Researcher: The target is the sulfurtransferase complex subunit TusC from Gilvimarinus.

Target sequence: MKSILCISRHSPYGNALAREALEAVLAAAAFEQNIALLLMDDGVWQLKDQQQPLAGIQKSVARNLSALEMFGVETVYAHQPSAHQRGLSAQAICIDTVQWLTDDQVRQLISQHDHLLSF

Starting minibinder: PRRFLFDDNFIDVIELMRDIAEKHPELGPEIYREFIEALEKNRGRDPRTVIAAMFRSMLRIFFRRR

Here is the predicted structure of the unmutated complex.
């Protein structure tokens, strides 16, 4: 079975690509495909824990991130420099399955997958 | 970060759909139909949006469950 890495680069604010990437990961995982998720660039904002009620795309992104583990996606990879550059604290995130990666670890993760989906 | 060529190439998505259809042969015709409809409905749009429409339809198929 070929391995797939989905790379999601967009904020959940004002952009549907974050939701679209998560739906792709969930769909592939639901159909028993070997898929992983990497958040980088503005995509790390998908992890931000919100203290206010969410609506629209933001709500579906938060829901789908929380659902990943039930679909067998037990780890969400996140690019640590992207989060650091944006001031996103590791203590202010909405899930506990995140594995933070350095630049070298991202390159290694990419090299370990047969196919890439980029959103 | 390394440039990713997937945005310019649908071949990996087609292979993924084939693998899914092989594991779920009763859903294969519906999966392929949703892919064709997503391509037709989203002609001329960002390839990522077209791919996302297909996956959204596959989630609907999954949650209907046979």
């Amino acid at each position: 079975m070929k391995s797939i890495l989905c790379i999601s680069r967009h904020s959940p604010y004002g952009n549907a690509l974050a939701r679209e990437a998560l739906e792709a990961v969930l769909a592939a995982a639901a159909f028993e495909q070997n898929i992983a998720l990497l958040l980088m660039d503005d995509g790390v904002w998908q992890l931000k824990d919100q203290q206010q009620p969410l609506a629209g795309i933001q709500k579906s992104v938060a829901r789908n991130l929380s659902a990943l583990e039930m679909f067998g996606v037990e780890t969400v990879y996140a690019h640590q420099p992207s989060a650091h550059q944006r001031g996103l604290s590791a203590q202010a995130i909405c899930i506990d399955t995140v594995q933070w990666l350095t630049d070298d670890q991202v390159r290694q993760l990419i090299s370990q997958h047969d196919h890439l989906l980029s959103f | 970060p390394r440039r990713f060529l997937f945005d310019d190439n649908f071949i990996d998505v087609i292979e993924l759909m084939r693998d899914i259809a092989e594991k779920h042969p009763e859903l294969g015709p519906e999966i392929y139909r949703e892919f064709i409809e997503a391509l037709e409905k989203n002609r001329g749009r960002d390839p990522r949006t077209v791919i996302a429409a297909m996956f959204r339809s596959m989630l609907r198929i999954f949650f209907r469950r046979r």

Modeller: All structures and effects discussed here are a model's predictions, plausible but not confirmed by measurement.

Researcher: What does K23S do? The binder's K23, in helix 1, hydrogen bonds to the backbone of target E32.

Modeller: Affinity is expected to stay about the same. S23 gives up that bond and only grazes target Q33, so the bond probably contributes little. The starting design remains the template, the design on which mutations are made.

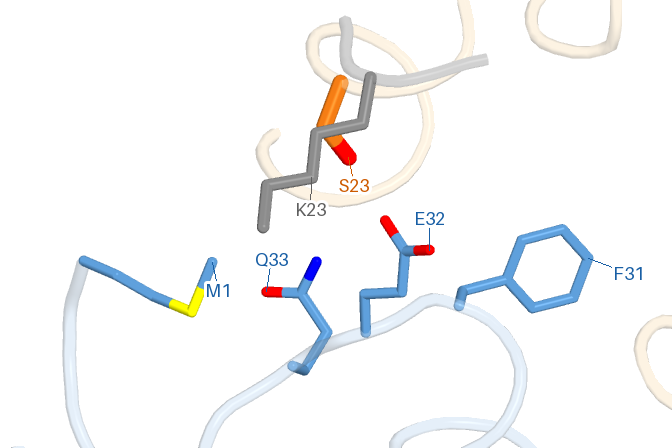
K23S near target F31, E32 and Q33, with the old side chain gray, the new one orange and target residues blue. Dashes in these pictures mark polar contacts in a single prediction; some don't hold up in repeat predictions, and the text doesn't count them.

Researcher: And F4Y+F62W? Binder F4 rests against target I110, L116 and S118, and F62, in helix 3, against target A30, F31 and F71.

Modeller: No real change is predicted, and the template stays. Y4 has no lasting contact, while W62 keeps its neighbours and adds a hydrogen bond to the backbone of target A30. Binder K23 gains a salt bridge to target E32. Gains and losses may cancel, or may all be minor.

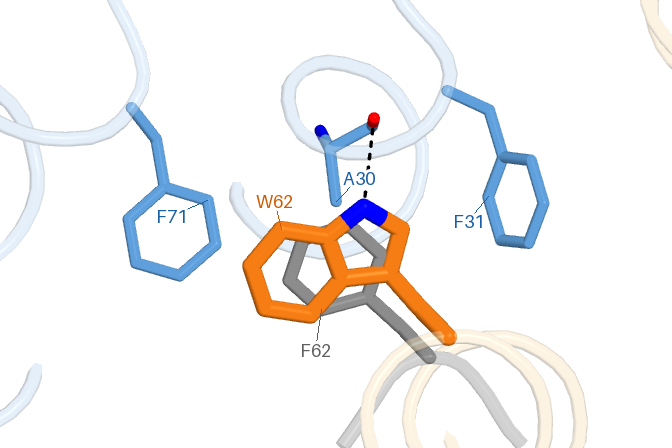
F62W beside target A30, F31 and F71.

Researcher: What about D12L+R48T+A52R+F62I? Binder D12 hydrogen bonds to target H115. In helix 3, R48 touches target L17 and F119, A52 meets target E20, and F62 covers target A30, F31 and F71.

Modeller: This mutant is expected to reduce affinity greatly. It cannot be placed reliably on the target, so its contacts are unknown, and no single mutation can be blamed.

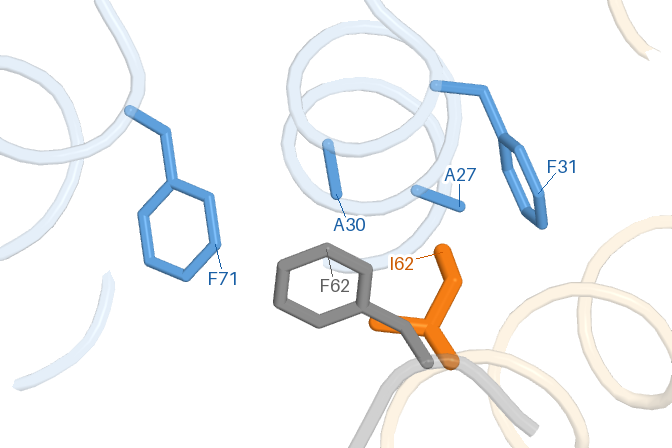
F62I with target A27, A30, F31 and F71.

Researcher: How does D7M+I20V fare? Both are in helix 1, where D7 has no stable contact and I20 lies against target F31 and Q33.

Modeller: Predicted affinity is essentially unchanged, so neither is kept. V20 reaches the same residues, suggesting that a smaller branched side chain suffices. Binder N9 and D12 gain hydrogen bonds to the backbone of target S118 and L116, respectively, without evident benefit.

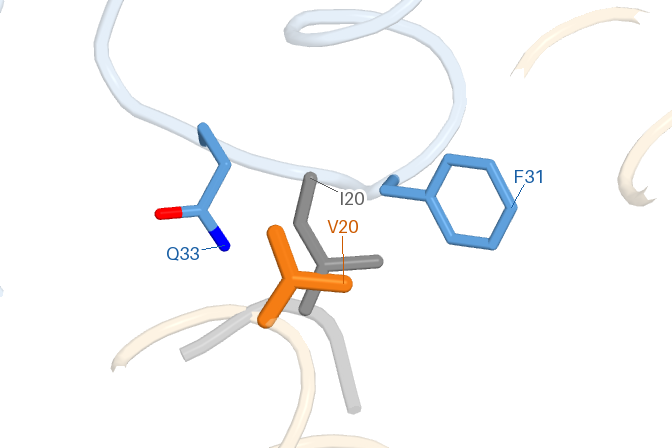
I20V next to target F31 and Q33.

Researcher: And D12K+H24I? Binder D12 bonds to target H115, and H24, in the loop after helix 1, leans on target F31.

Modeller: The pair is expected to reduce affinity. Either lost interaction could matter, but there is no dependable pose to explain the result.

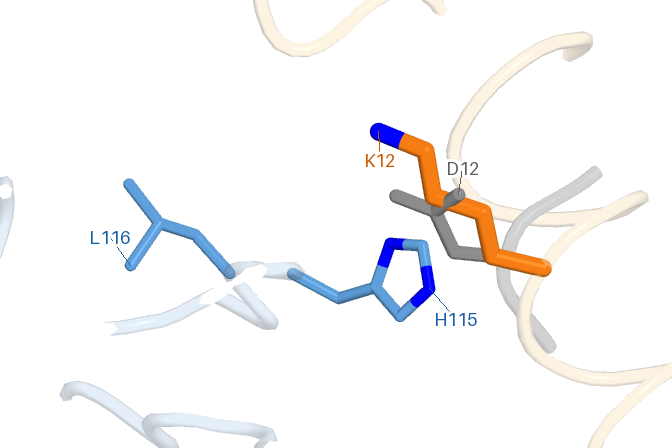
D12K near target H115 and L116.

Researcher: What happens with L16I? This helix 1 leucine contacts target I4 and Q33.

Modeller: It is expected to enhance affinity, and the mutant becomes the template. I16 keeps target I4 and trades Q33 for the strand residues H115 and L117. Binder N9 gains a hydrogen bond to the backbone of target S118, and E15 now touches target H115. Branching closer to the backbone may help seat helix 1 against the target's strands.

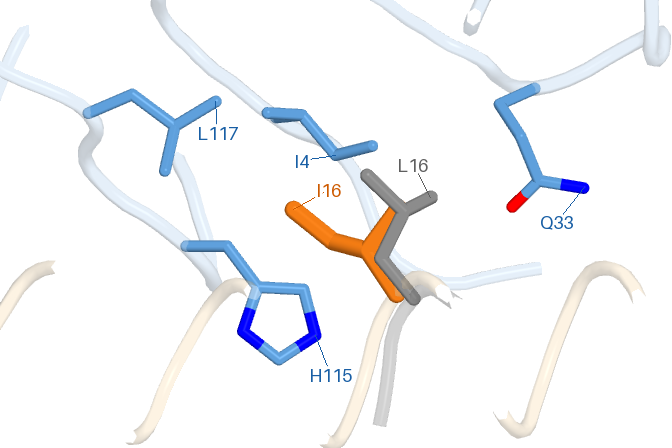
L16I among target I4, Q33, H115 and L117.

Researcher: What about R48I+R56S+L59V+I61R, all in helix 3? R48 touches target L17 and F119, and R56 forms a salt bridge with target E23 near the like-charged R19. L59 sits on target E23, L26 and A27, and I61 on target F31.

Modeller: A large reduction in affinity is expected. No trustworthy pose emerges. Removing a salt bridge, shrinking a hydrophobic contact and putting a charge by target F31 are all possible causes.

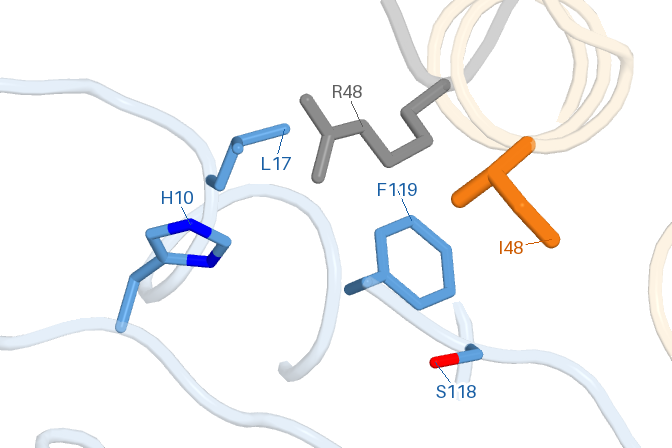
R48I near target L17, S118 and F119.

Researcher: And R48W alone, replacing the arginine that lies on target L17 and F119?

Modeller: That is expected to reduce affinity sharply. W48 retains target L17 but loses F119. The bulky, rigid ring probably cannot fit where the flexible arginine does.

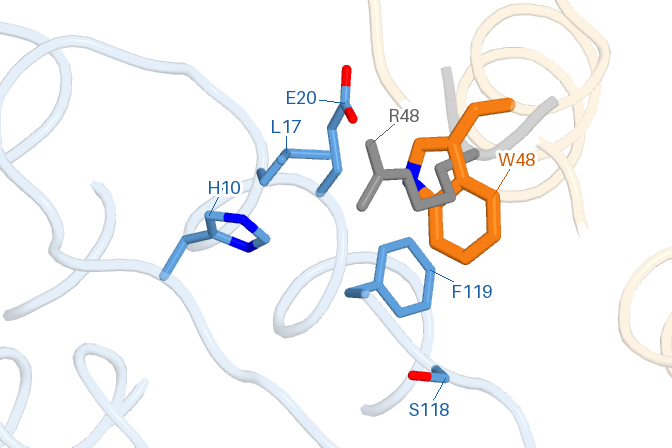
R48W with target L17, E20 and F119.

Researcher: How about N9S+T49S+I51L+F62M? Binder N9 touches target L117 and bonds to the S118 backbone. T49 and I51 just brush target E20 and F119, respectively, and F62 covers target A30 and F31.

Modeller: Affinity is expected to fall steeply. Serine might be too short for the backbone bond, but the pose is too uncertain to tell, and the mutations cannot be separated.

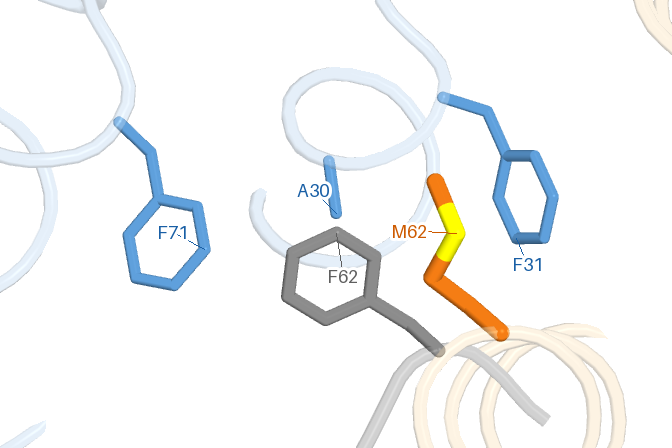
F62M beside target A30, F31 and F71.

Researcher: What does L27V+R48Y+A52T+I61M do? Binder L27, in helix 2, and I61 both contact target F31. R48 meets target L17 and F119, and A52 meets target E20.

Modeller: Together they are expected to reduce affinity. Y48 keeps both neighbours and hydrogen bonds to target E20, which T52 still touches. Binder H24 gains a bond to the backbone of target F31, and M58 reaches target A27. However, V27 only skims F31 and M61 loses it. Poorer cover of that ring may outweigh the additions, or a ring at position 48 may itself be costly.

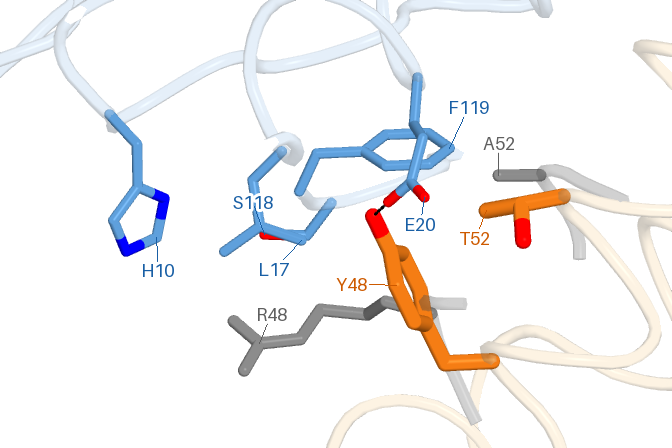
R48Y+A52T near target L17, E20 and F119.

Researcher: And N9Q+D12S, in helix 1? N9 touches target L117 and bonds to the S118 backbone, while D12 touches and bonds to target H115.

Modeller: This pair is expected to enhance affinity greatly, and joins L16I in the template. Q9 and S12 make the same contacts as their predecessors, while binder E15 loses a hydrogen bond to target H115 and I16 loses target L117. The contacts therefore do not explain the gain. Perhaps glutamine reaches the backbone more comfortably, or neutral serine is easier to bury than aspartate.

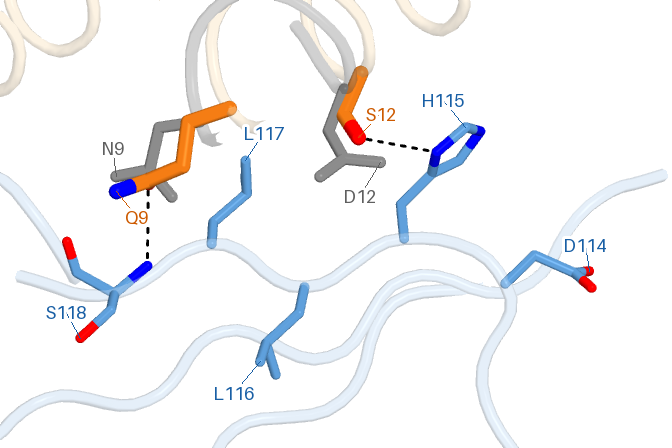
N9Q+D12S along target H115, L116, L117 and S118.

Researcher: What about R3Q+G28V? Neither R3 in helix 1 nor G28 in helix 2 has a persistent target contact.

Modeller: Expected affinity holds level, and the template stays. Both new residues remain off the interface, which probably explains it, although binder F62 picks up target F71.

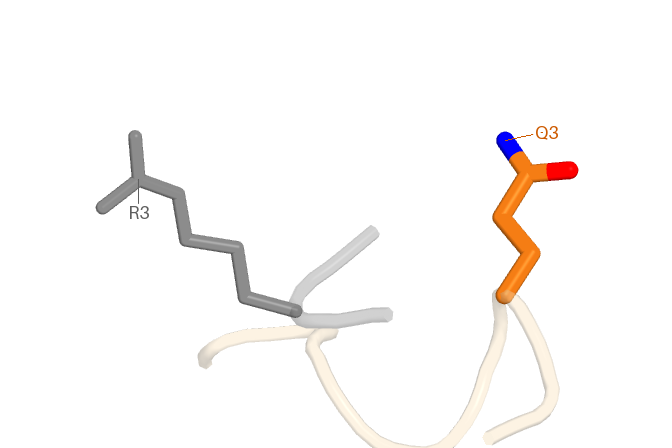
R3Q, with the old binder laid onto the new pose and no target residue close enough to draw.

Researcher: How does K23E+N42Y+R48Q+R65N fare? Binder K23 bonds to the backbone of target E32, and R48 touches target L17 and F119. N42 in helix 2 and R65 in helix 3 have no regular partner on the target.

Modeller: Enhanced affinity is expected, and all four enter the template. Binder E23 hydrogen bonds to target Q33, Q48 keeps target F119 but not L17, and Y42 and N65 make no lasting contact. Less positive charge may suit a target face bearing E20, E23 and E32, though no mutation can be credited alone.

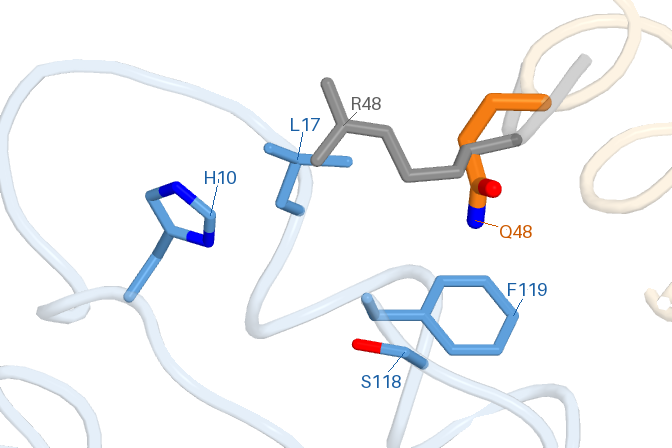
R48Q near target L17, S118 and F119.

Researcher: And E23L+H24N+F55L+M58V? Binder E23 bonds to target Q33, H24 and M58 touch target F31, and F55, in helix 3, lies over target A24, A27 and L117.

Modeller: The mutant is expected to reduce affinity severely, and has no reliable placement. Smaller side chains may leave gaps over the target's alanines and around F31, but that is only an inference.

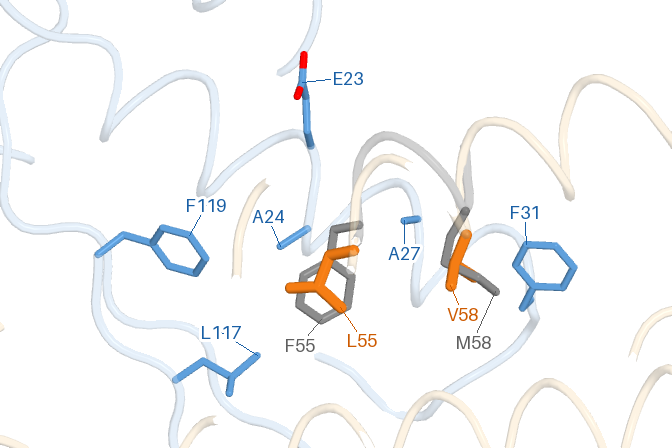
F55L+M58V laid onto the earlier design's pose, near target A24, A27, F31 and L117.

Researcher: What does F62R do? The binder's phenylalanine sits against target A30 and F31.

Modeller: It is expected to make little difference to affinity, and is not kept. R62 touches both residues and hydrogen bonds to the backbone of target A30. Its long carbon stem can probably stand in for the ring.

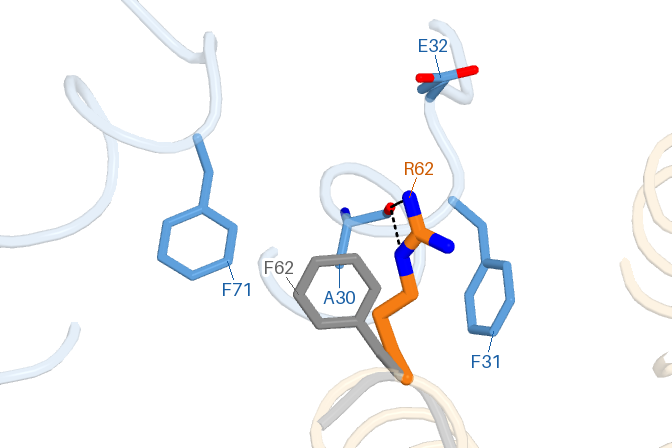
F62R with target A30, F31, E32 and F71.

Researcher: And D19E+H24Q? Binder D19, in helix 1, scarcely reaches target Q33, and H24 leans on target F31.

Modeller: Affinity is expected to be much reduced, and the pose is too uncertain to show why. Every mutant replacing H24 fares worse, hinting that its ring matters, but each also carries other mutations.

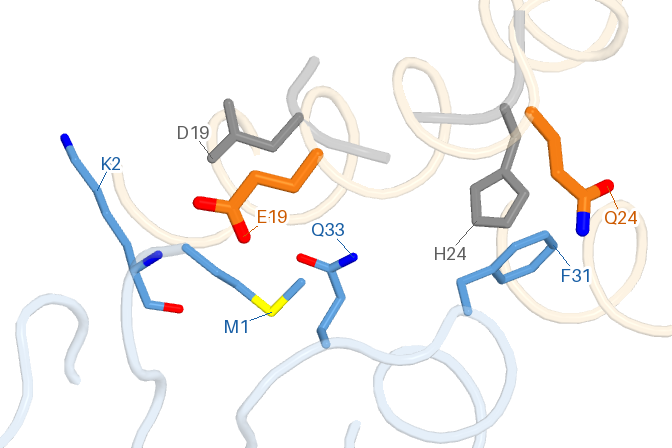
D19E+H24Q laid onto the earlier design's pose, near target K2, F31 and Q33.

Researcher: Which design is best overall?

Modeller: The template carrying N9Q+D12S+L16I+K23E+N42Y+R48Q+R65N. These mutations are expected to enhance affinity greatly over the start, and the interface is predicted with confidence.

Final sequence: PRRFLFDDQFISVIEIMRDIAEEHPELGPEIYREFIEALEKYRGRDPQTVIAAMFRSMLRIFFRNR

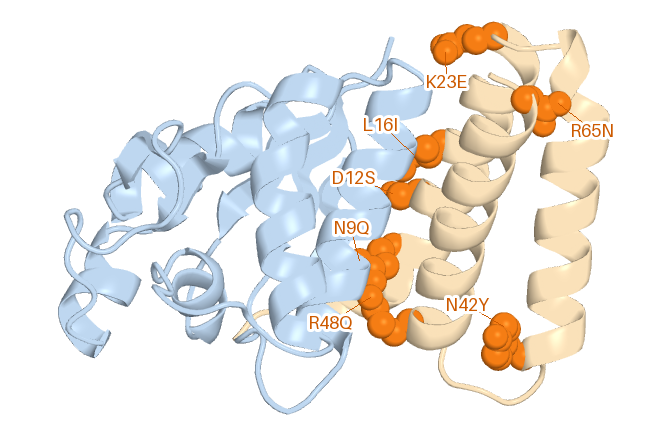
The final complex, with the target pale blue, the binder pale orange and side chains that differ from the start as orange spheres.

Researcher: What does this target want from a binder?

Modeller: Along the target's strands, the predictions favor neutral hydrogen-bonding side chains, with binder Q9 at the S118 backbone and S12 at H115, supported as a pair. Beside them, branched, hydrophobic I16 meets target I4, and E15 pairs with target K2.

On the target's helix, they favor keeping large hydrophobic residues, binder F55 over A24 and A27 and binder L59 by L26, plus the salt bridge from binder R56 to target E23. Target F31 is best left enclosed by binder I20, H24, L27, M58 and F62. Much of this evidence comes from combined mutations. Position 20 tolerates valine, and position 62 arginine or tryptophan. Position 48 seems to need a flexible side chain, glutamine or arginine, that reaches target F119.

The predictions argue against tryptophan at 48 and, less certainly, against replacing H24 or shrinking the hydrophobic face of helix 3. An extra hydrogen bond is not by itself a reason to expect higher affinity.